The site on this target, a winged helix-turn-helix domain-containing protein from an unclassified Candidatus Micrarchaeota archaeon, posed a problem of mixed chemistry. Aliphatic and aromatic side chains lay among amides and charged groups, mostly on helices and partly on loops. A binder had to cover the nonpolar surface without stripping water from polar groups that it could not pair.

Target sequence: MVSIEQYFGECAGVIWRALNGKAPQSLSQLSRSTKLSPARLNAGLGWLAREGKLQVDGDAPLRYRFSLK

Starting binder, a 94-residue minibinder: SEEEVAEAEEQLKIFEYFAKELEEEAGGNKSIKKSIKKAKKRIELYAKYVEELEENDDDDDEDEKEKILYILFRLSFKINLMLLDILDEIKEQQ

Folding the sequences together gives this model.
Amino acid sequence: MVSIEQYFGECAGVIWRALNGKAPQSLSQLSRSTKLSPARLNAGLGWLAREGKLQVDGDAPLRYRFSLK
Amino acid sequence: SEEEVAEAEEQLKIFEYFAKELEEEAGGNKSIKKSIKKAKKRIELYAKYVEELEENDDDDDEDEKEKILYILFRLSFKINLMLLDILDEIKEQQ
């Protein structure tokens, strides 16, 4: 098992690269482009949200679109 | 599906591992230990829904399965934020 910081940071980095310079993406789009499991997607998105780097649009999780601030 | 259940069980193991690791790092700090206790209660709730997902993997009710997956997603996100908050608290005591 990796450290908690390494776990969240690595997941966040993969997602950041998938979103950088791109139009807002759904969870499904991010899953396909990052190849991260749902668990790891959630971890990385949480990390980015805590750092204030994540923009979330939509009124329900299935309609959420994620982009970088 | 079997894949969805397996991924939820893996996430549960990760949550339990990190809660244990954070508890060890908290030492005797009562405020941080209370935060960890709150996270553990959410992890227990997550575990109950993983069991429910496993029970509904028979494909009898796709709507009910989707509801459980939605709940697991929201719980997972909340638990992750709680664990990160606790990590920040531990770093500030240092």
């Amino acid at each position: 098992m990796v450290s908690i910081e390494q776990y969240f940071g690595e997941c966040a980095g993969v997602i950041w690269r998938a979103l950088n310079g791109k139009a807002p993406q759904s969870l499904s789009q991010l899953s396909r482009s990052t190849k991260l499991s749902p668990a790891r997607l959630n971890a990385g998105l949480g990390w980015l949200a805590r750092e204030g780097k994540l923009q979330v649009d939509g009124d329900a999780p299935l309609r959420y679109r994620f982009s970088l601030k | 599906s079997e894949e969805e259940v397996a991924e939820a069980e893996e996430q549960l193991k990760i949550f339990e591992y990190f809660a244990k690791e954070l508890e060890e790092e908290a030492g005797g700090n009562k405020s941080i230990k209370k935060s960890i206790k709150k996270a553990k209660k959410r992890i227990e709730l997550y575990a109950k829904y993983v069991e429910e997902l496993e029970e509904n993997d028979d494909d009898d009710d796709e709507d009910e399965k989707e509801k459980i997956l939605y709940i697991l997603f929201r719980l997972s996100f909340k638990i992750n934020l709680m664990l990160l908050d606790i990590l920040d608290e531990i770093k500030e005591q240092q």

All structures and outcomes here were computed, and no experiment supports the judgments of binding. In the starting model, the binder's first helix lay against the target's M1, I4, Y7, P38 and A39. Its third helix stretched from the target's P61, past N42 and W47, to R50 and E5. Each round made one or more replacements in the binder, always starting from the best design so far and judged against it.

## Round 1: R74F

R74F, in the third helix, left predicted affinity about the same. The arginine had made no steady contact with the target, whereas the phenylalanine rested against the target's P61. Aromatic rings often pair well with proline, but this added contact brought no evident benefit, and R74 stayed.

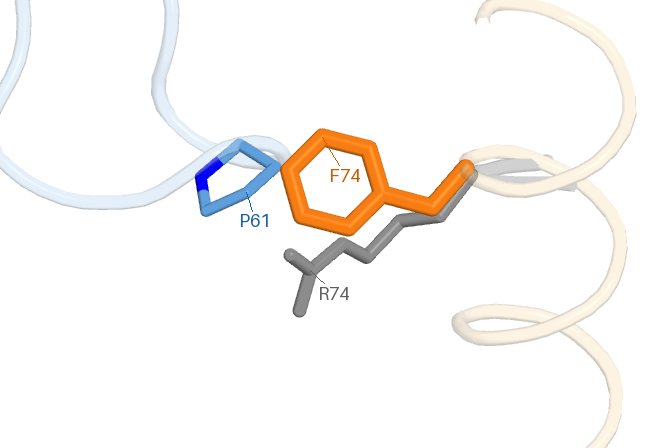
R74F beside the target's P61, with the old side chain in gray, the new one in orange and target residues in blue. Here and below, any dashes link polar atoms that lie close in one sampled model; the discussion ignores those that don't recur across predictions.

## Round 2: F18M and L84Y

Together, F18M in the first helix and L84Y in the third were predicted to diminish binding. The binder's F18 had covered the target's I4 and Y7, while its L84 had nestled among the target's F8, W47 and R50. The variant could not be placed reliably on the target. Losing a flat ring or pushing a hydroxyl into a largely nonpolar patch might each have been costly, but the effects were inseparable. Both replacements were dropped.

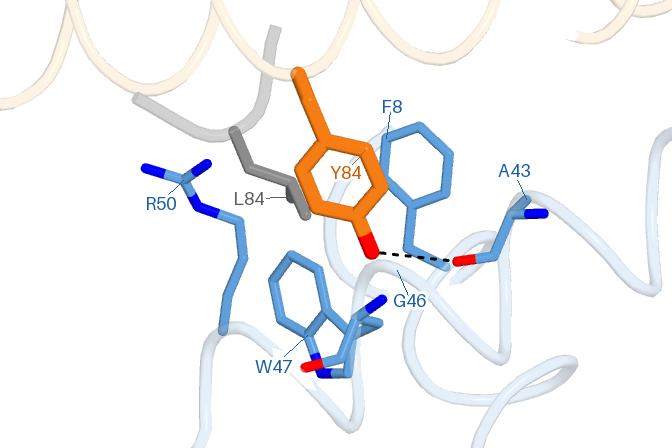
L84Y with the target's F8, A43, G46, W47 and R50.

## Round 3: N80M

Predicted affinity fell with N80M, and the asparagine was retained. It had sat on the third helix against the target's F8 and A43, neighbors that might seem to invite a hydrophobic residue. No dependable complex emerged with methionine, so the reason remained uncertain. The longer side chain may have lacked room, or the amide may have been needed.

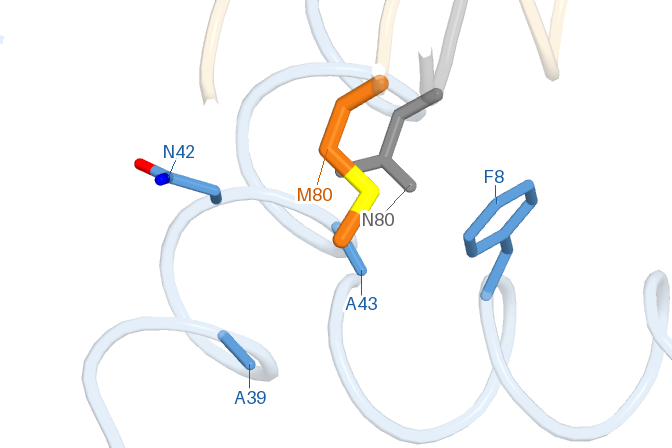
N80M with the target's F8, A39, N42 and A43.

## Round 4: L84F

L84F was expected to have little effect on affinity. The phenylalanine kept the leucine's contacts with the target's F8, W47 and R50 and also reached G46, while the backbone of the binder's F73 gained a hydrogen bond to the target's N42. The patch apparently accepted a larger nonpolar group without rewarding it. Leucine remained.

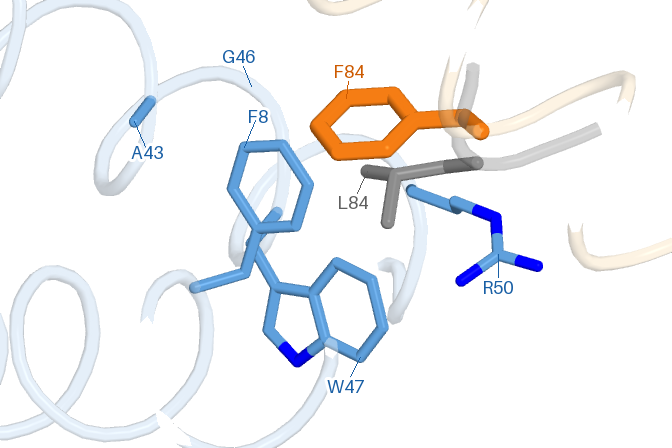
L84F among the target's F8, A43, G46, W47 and R50.

## Round 5: E7Y and E21W

Two replacements in the first helix, E7Y and E21W, produced no clear change in predicted binding. The new tyrosine leaned on the target's P38, as the glutamate had, and the tryptophan turned a marginal contact with the target's I4 into real packing. The binder's N80 traded its contact with the target's A43 for a hydrogen bond to N42. The extra aromatic surface gave no net advantage, and neither replacement was kept.

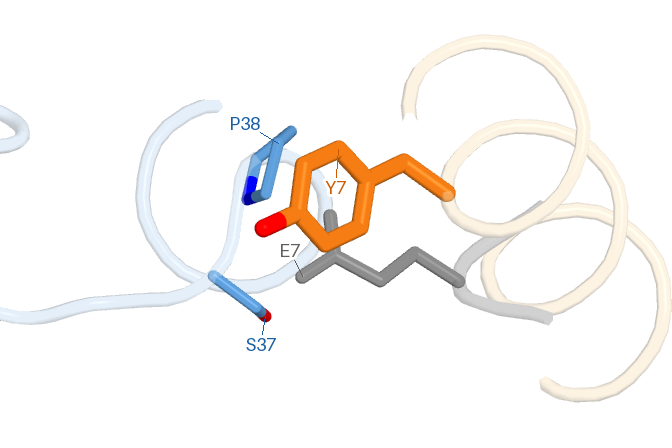
E7Y near the target's S37 and P38.

## Round 6: L84G

L84G was expected to reduce affinity. It removed the side chain that had filled the space beside the target's F8, W47 and R50, and the resulting binding pose was uncertain. Glycine probably left that surface uncovered, and its flexibility may also have loosened the helix. The leucine was preserved.

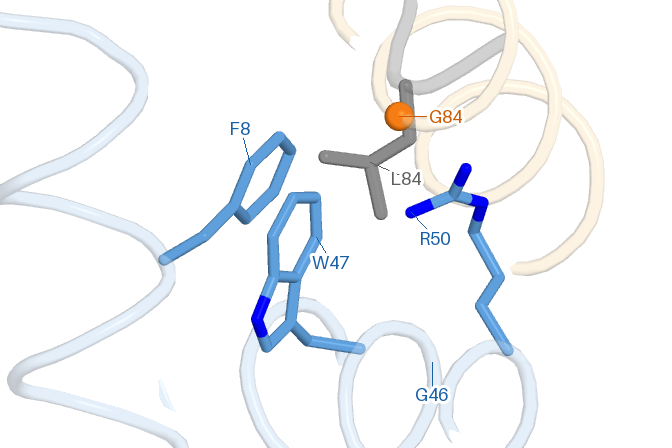
L84G with the target's F8, G46, W47 and R50.

## Round 7: L84I and D85N

Predicted affinity held roughly steady with L84I and D85N. Isoleucine met the same target residues as leucine: F8, W47 and R50. The neutral asparagine gave up the aspartate's salt bridge to the target's R50 and only grazed it. The binder's L87 gained contact with the target's F8, and its L81 lost contact with G46. The bridge seemed dispensable in this combination, perhaps because the binder's D88 still paired with the same arginine. The pair was not adopted.

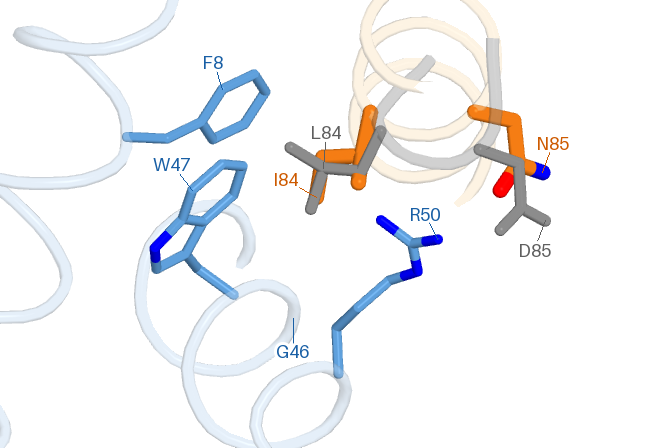
L84I and D85N with the target's F8, G46, W47 and R50.

## Round 8: F73S

F73S, in the third helix, was predicted to leave binding much as it was. The phenylalanine had pressed against the target's L27 and N42, whereas serine merely brushed P38 and N42. The binder's F77 and L81 also lost contact with the target's G46. In exchange, the binder's S76 met the target's A39, and its Q11 and N80 formed hydrogen bonds to the target's Y7 and the A39 backbone, respectively. These gains may have offset the missing ring. F73 stayed.

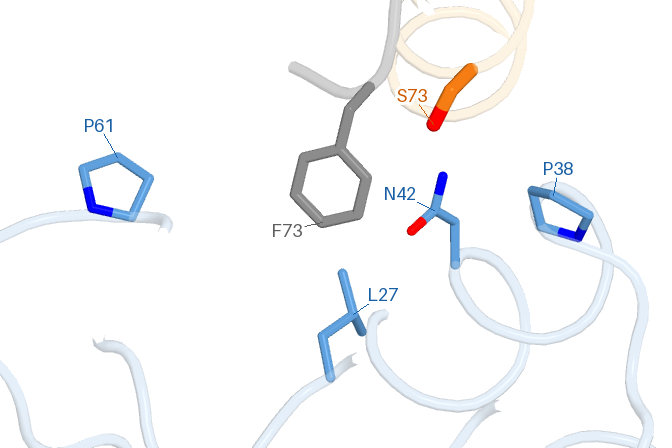
F73S with the target's L27, P38, N42 and P61.

## Round 9: L87N

Predicted affinity rose sharply with L87N, which gave a new best design so far. The leucine, late in the third helix, had lain against the target's I4 and E5. Asparagine kept the I4 contact and formed a hydrogen bond to E5. An amide can donate to a carboxylate where a hydrocarbon cannot, which plausibly suited this boundary between nonpolar and charged surface.

The surroundings shifted too. The binder's L84 reached the target's I4, and its N80 formed a hydrogen bond to N42. Packing was lost between the binder's L22, F73 and N80 and the target's I4, N42 and A43, respectively, and the binder's D88 came close to the like charge of the target's E5. The gain therefore could not be assigned to the E5 hydrogen bond alone.

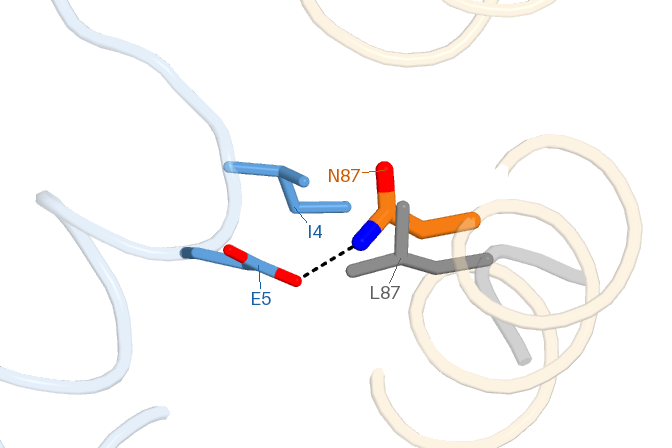
L87N beside the target's I4 and E5.

## Round 10: E7D and R74L

The combination of E7D and R74L was predicted to boost binding, and both were carried forward. The shorter aspartate still touched the target's P38, and the leucine made slight contact with the target's P61, where arginine had made no lasting contact. The target's N42 lost a hydrogen bond from the binder's S76 and gained one with the backbone of its F73. These small shifts did not readily explain the result, and neither replacement could be credited alone.

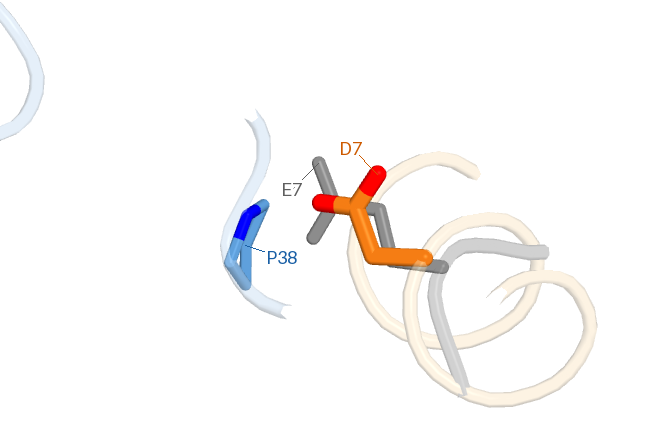
E7D beside the target's P38.

## Round 11: F18E

F18E was expected to reduce affinity severely and was discarded. The binder's phenylalanine had by then rested on the target's S3, I4 and Y7. With glutamate, no trustworthy arrangement of the complex was found. Exchanging the ring for a carboxylate probably sacrificed hydrophobic packing and placed a charge where it had no good partner.

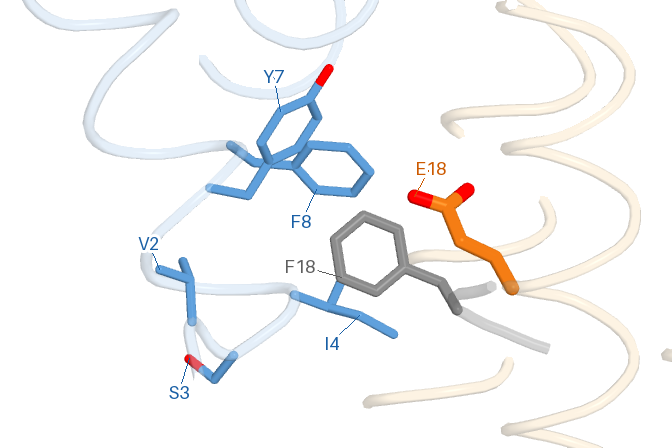
F18E with the target's V2, S3, I4, Y7 and F8.

## Round 12: Y70N

Y70N was expected to enhance affinity, and it joined the best design so far. The tyrosine, in the third helix, had packed against the target's P61. Asparagine touched both P61 and L62 and formed a hydrogen bond to the L62 backbone. The binder's E66 also gained a salt bridge with the target's R63, and its F77 reached A49. A compact amide may have let the helix settle more closely while satisfying a main-chain polar group.

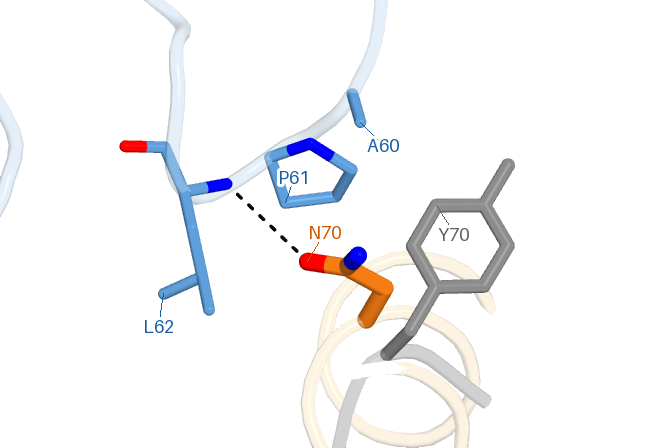
Y70N with the target's A60, P61 and L62.

## Round 13: S76L

With S76L in the third helix, predicted affinity fell. The serine had scarcely touched the target's N42, whereas leucine packed against both A39 and N42. The binder's D7 gained hydrogen bonds to the target's S37 and the A39 backbone, and its L22 regained I4, although its F77 lost A49. These mostly added contacts did not explain the decline. Nonpolar bulk beside the target's amide may have been a poor fit, and serine was kept.

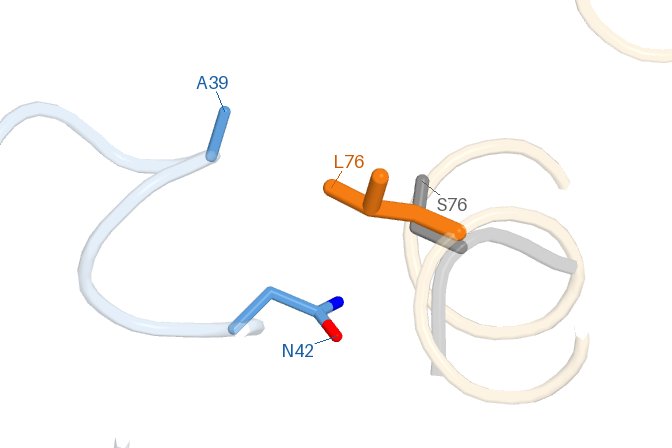
S76L beside the target's A39 and N42.

## Round 14: I14V

Shortening a first-helix side chain through I14V made little difference to predicted binding. Valine lay against the target's Y7 just as isoleucine had. The target's N42 switched hydrogen-bond partners, from the backbones of the binder's F73 and F77 to its Q11 and S76. The binder's F18 gained the target's F8, while its F77 lost L45. Either branched side chain seemed adequate, and I14 remained.

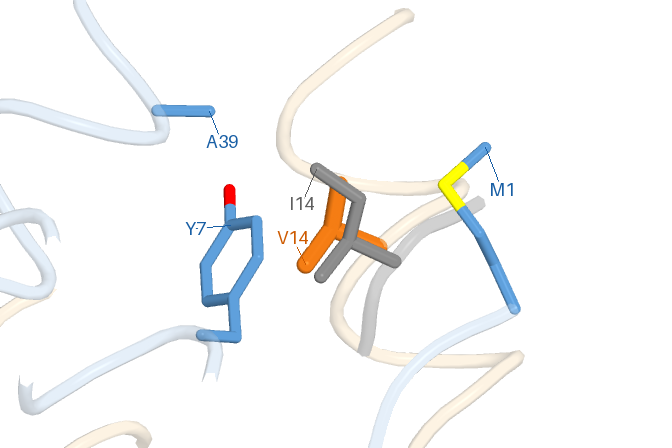
I14V with the target's M1, Y7 and A39.

## Round 15: N87R

N87R was expected neither to enhance nor to reduce affinity appreciably. Arginine kept the asparagine's contact with the target's I4, packed along E5 and replaced the hydrogen bond to E5 with a salt bridge. The binder's K91 stopped packing against that glutamate. Since amide and guanidinium fared alike, a polar partner for E5 seemed to matter more than a full charge. N87 was retained.

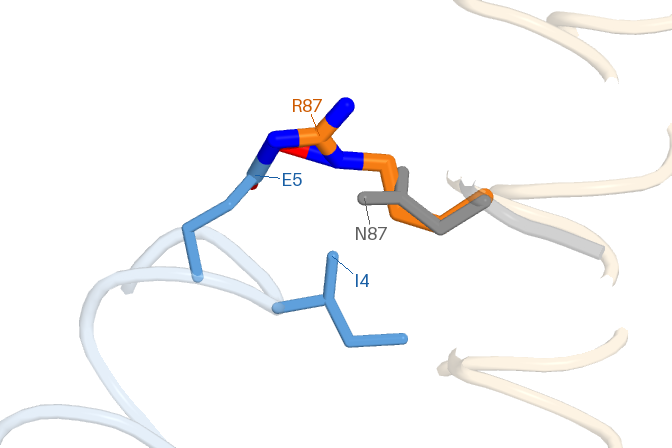
N87R beside the target's I4 and E5.

## Round 16: N70W

N70W was predicted to diminish binding and was set aside. Tryptophan still touched the target's P61 and L62 but lacked the asparagine's hydrogen bond to the L62 backbone. The salt bridge from the binder's E66 to the target's R63 disappeared, as did the contacts of the binder's F73 with P61 and Y64. Like the earlier tyrosine, a large ring here may have obstructed the fit of neighboring residues.

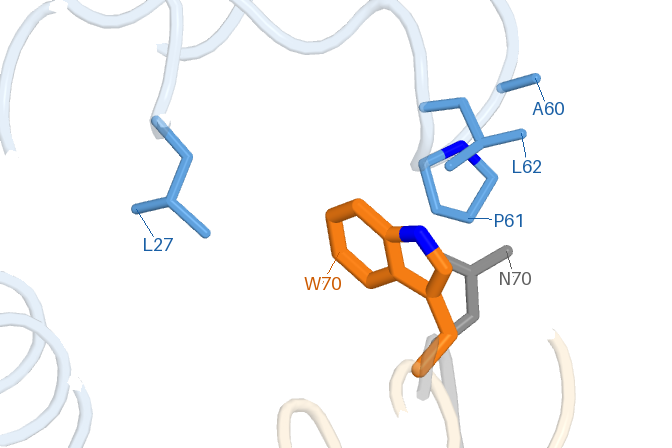
N70W with the target's L27, A60, P61 and L62.

## Round 17: A6P and S76L

Predicted affinity fell when A6P and S76L were introduced together, so neither was kept. Alanine had made no stable contact, and proline only skimmed the target's P38, which the binder's D7 ceased to touch. The new leucine pressed on the target's N42 where serine had grazed it, and the binder's L69 gained contact with L62. Proline may have disturbed the first helix, but S76L had been unfavorable alone, so the proline's share was unknown.

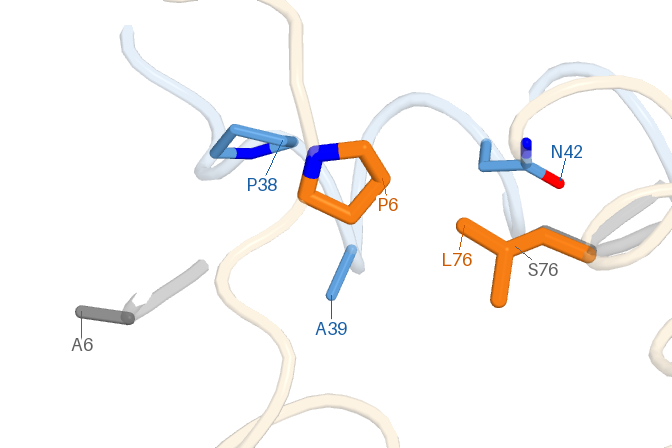
S76L and A6P with the target's P38, A39 and N42.

## Round 18: F77R

F77R, in the third helix, left predicted affinity essentially level. The phenylalanine had packed against the target's N42, L45, G46 and A49, while arginine made only glancing contact with G46 and A49. The target's N42 lost hydrogen bonds with the binder's N80 and its backbone at positions 73 and 77, gaining one with S76. The contacts did not explain why such losses were tolerated. F77 stayed.

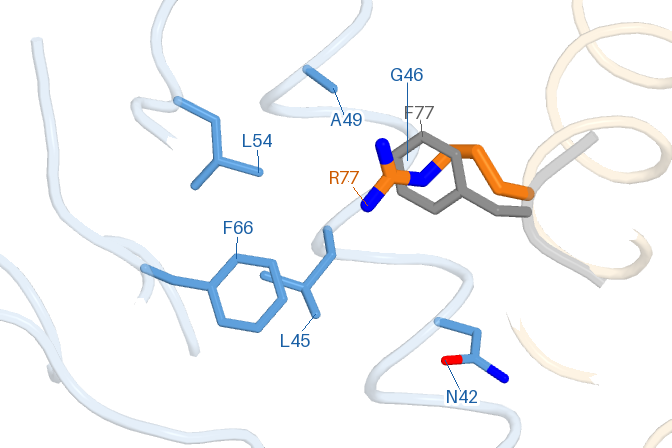
F77R with the target's N42, L45, G46, A49, L54 and F66.

## Round 19: L22M

Predicted binding scarcely moved with L22M. Both leucine and methionine lay at the very limit of contact with the target's I4, so this first-helix position probably offered little to gain from a similar hydrophobic group. Leucine was left in place.

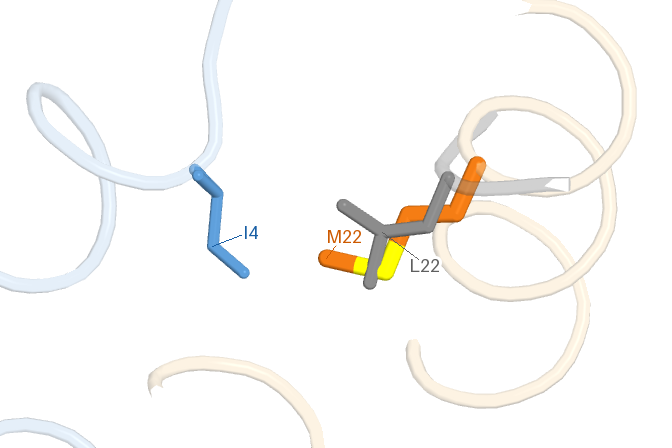
L22M near the target's I4.

## The final design and the preferences of the site

The best design overall came from round 12 and carried E7D, Y70N, R74L and L87N. Its interface was modelled with confidence, and its predicted binding was far stronger than that of the starting design.

Final binder: SEEEVADAEEQLKIFEYFAKELEEEAGGNKSIKKSIKKAKKRIELYAKYVEELEENDDDDDEDEKEKILNILFLLSFKINLMLLDINDEIKEQQ

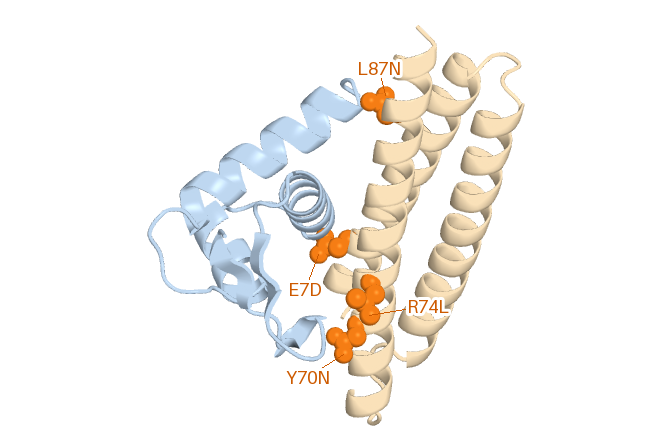
The whole final complex, with the target in pale blue, the binder in pale orange and side chains that differ from the start as orange spheres.

The predictions favored hydrophobic anchors combined with well-placed polar groups. The binder's F18 supplied a ring for the target's I4 and Y7. Binder position 84 called for a substantial nonpolar side chain against the target's F8, W47 and R50, with leucine and phenylalanine both serving, as did isoleucine alongside D85N. Position 87 favored a hydrogen-bond donor, asparagine or arginine, for the target's E5, and position 70 favored a compact amide that could reach the target's L62 backbone. Near the target's N42, the binder's S76 and N80 were preferred to the longer hydrophobic residues tried. The binder's D7 and L74 were supported only as a pair.

Its F73 and F77 packed broadly, yet each could be replaced with little predicted cost, so extent of contact was a poor guide to importance. The predictions argued against a negative charge at binder position 18, glycine at 84, large aromatic rings at 70, leucine at 76 or 87, and methionine at 80.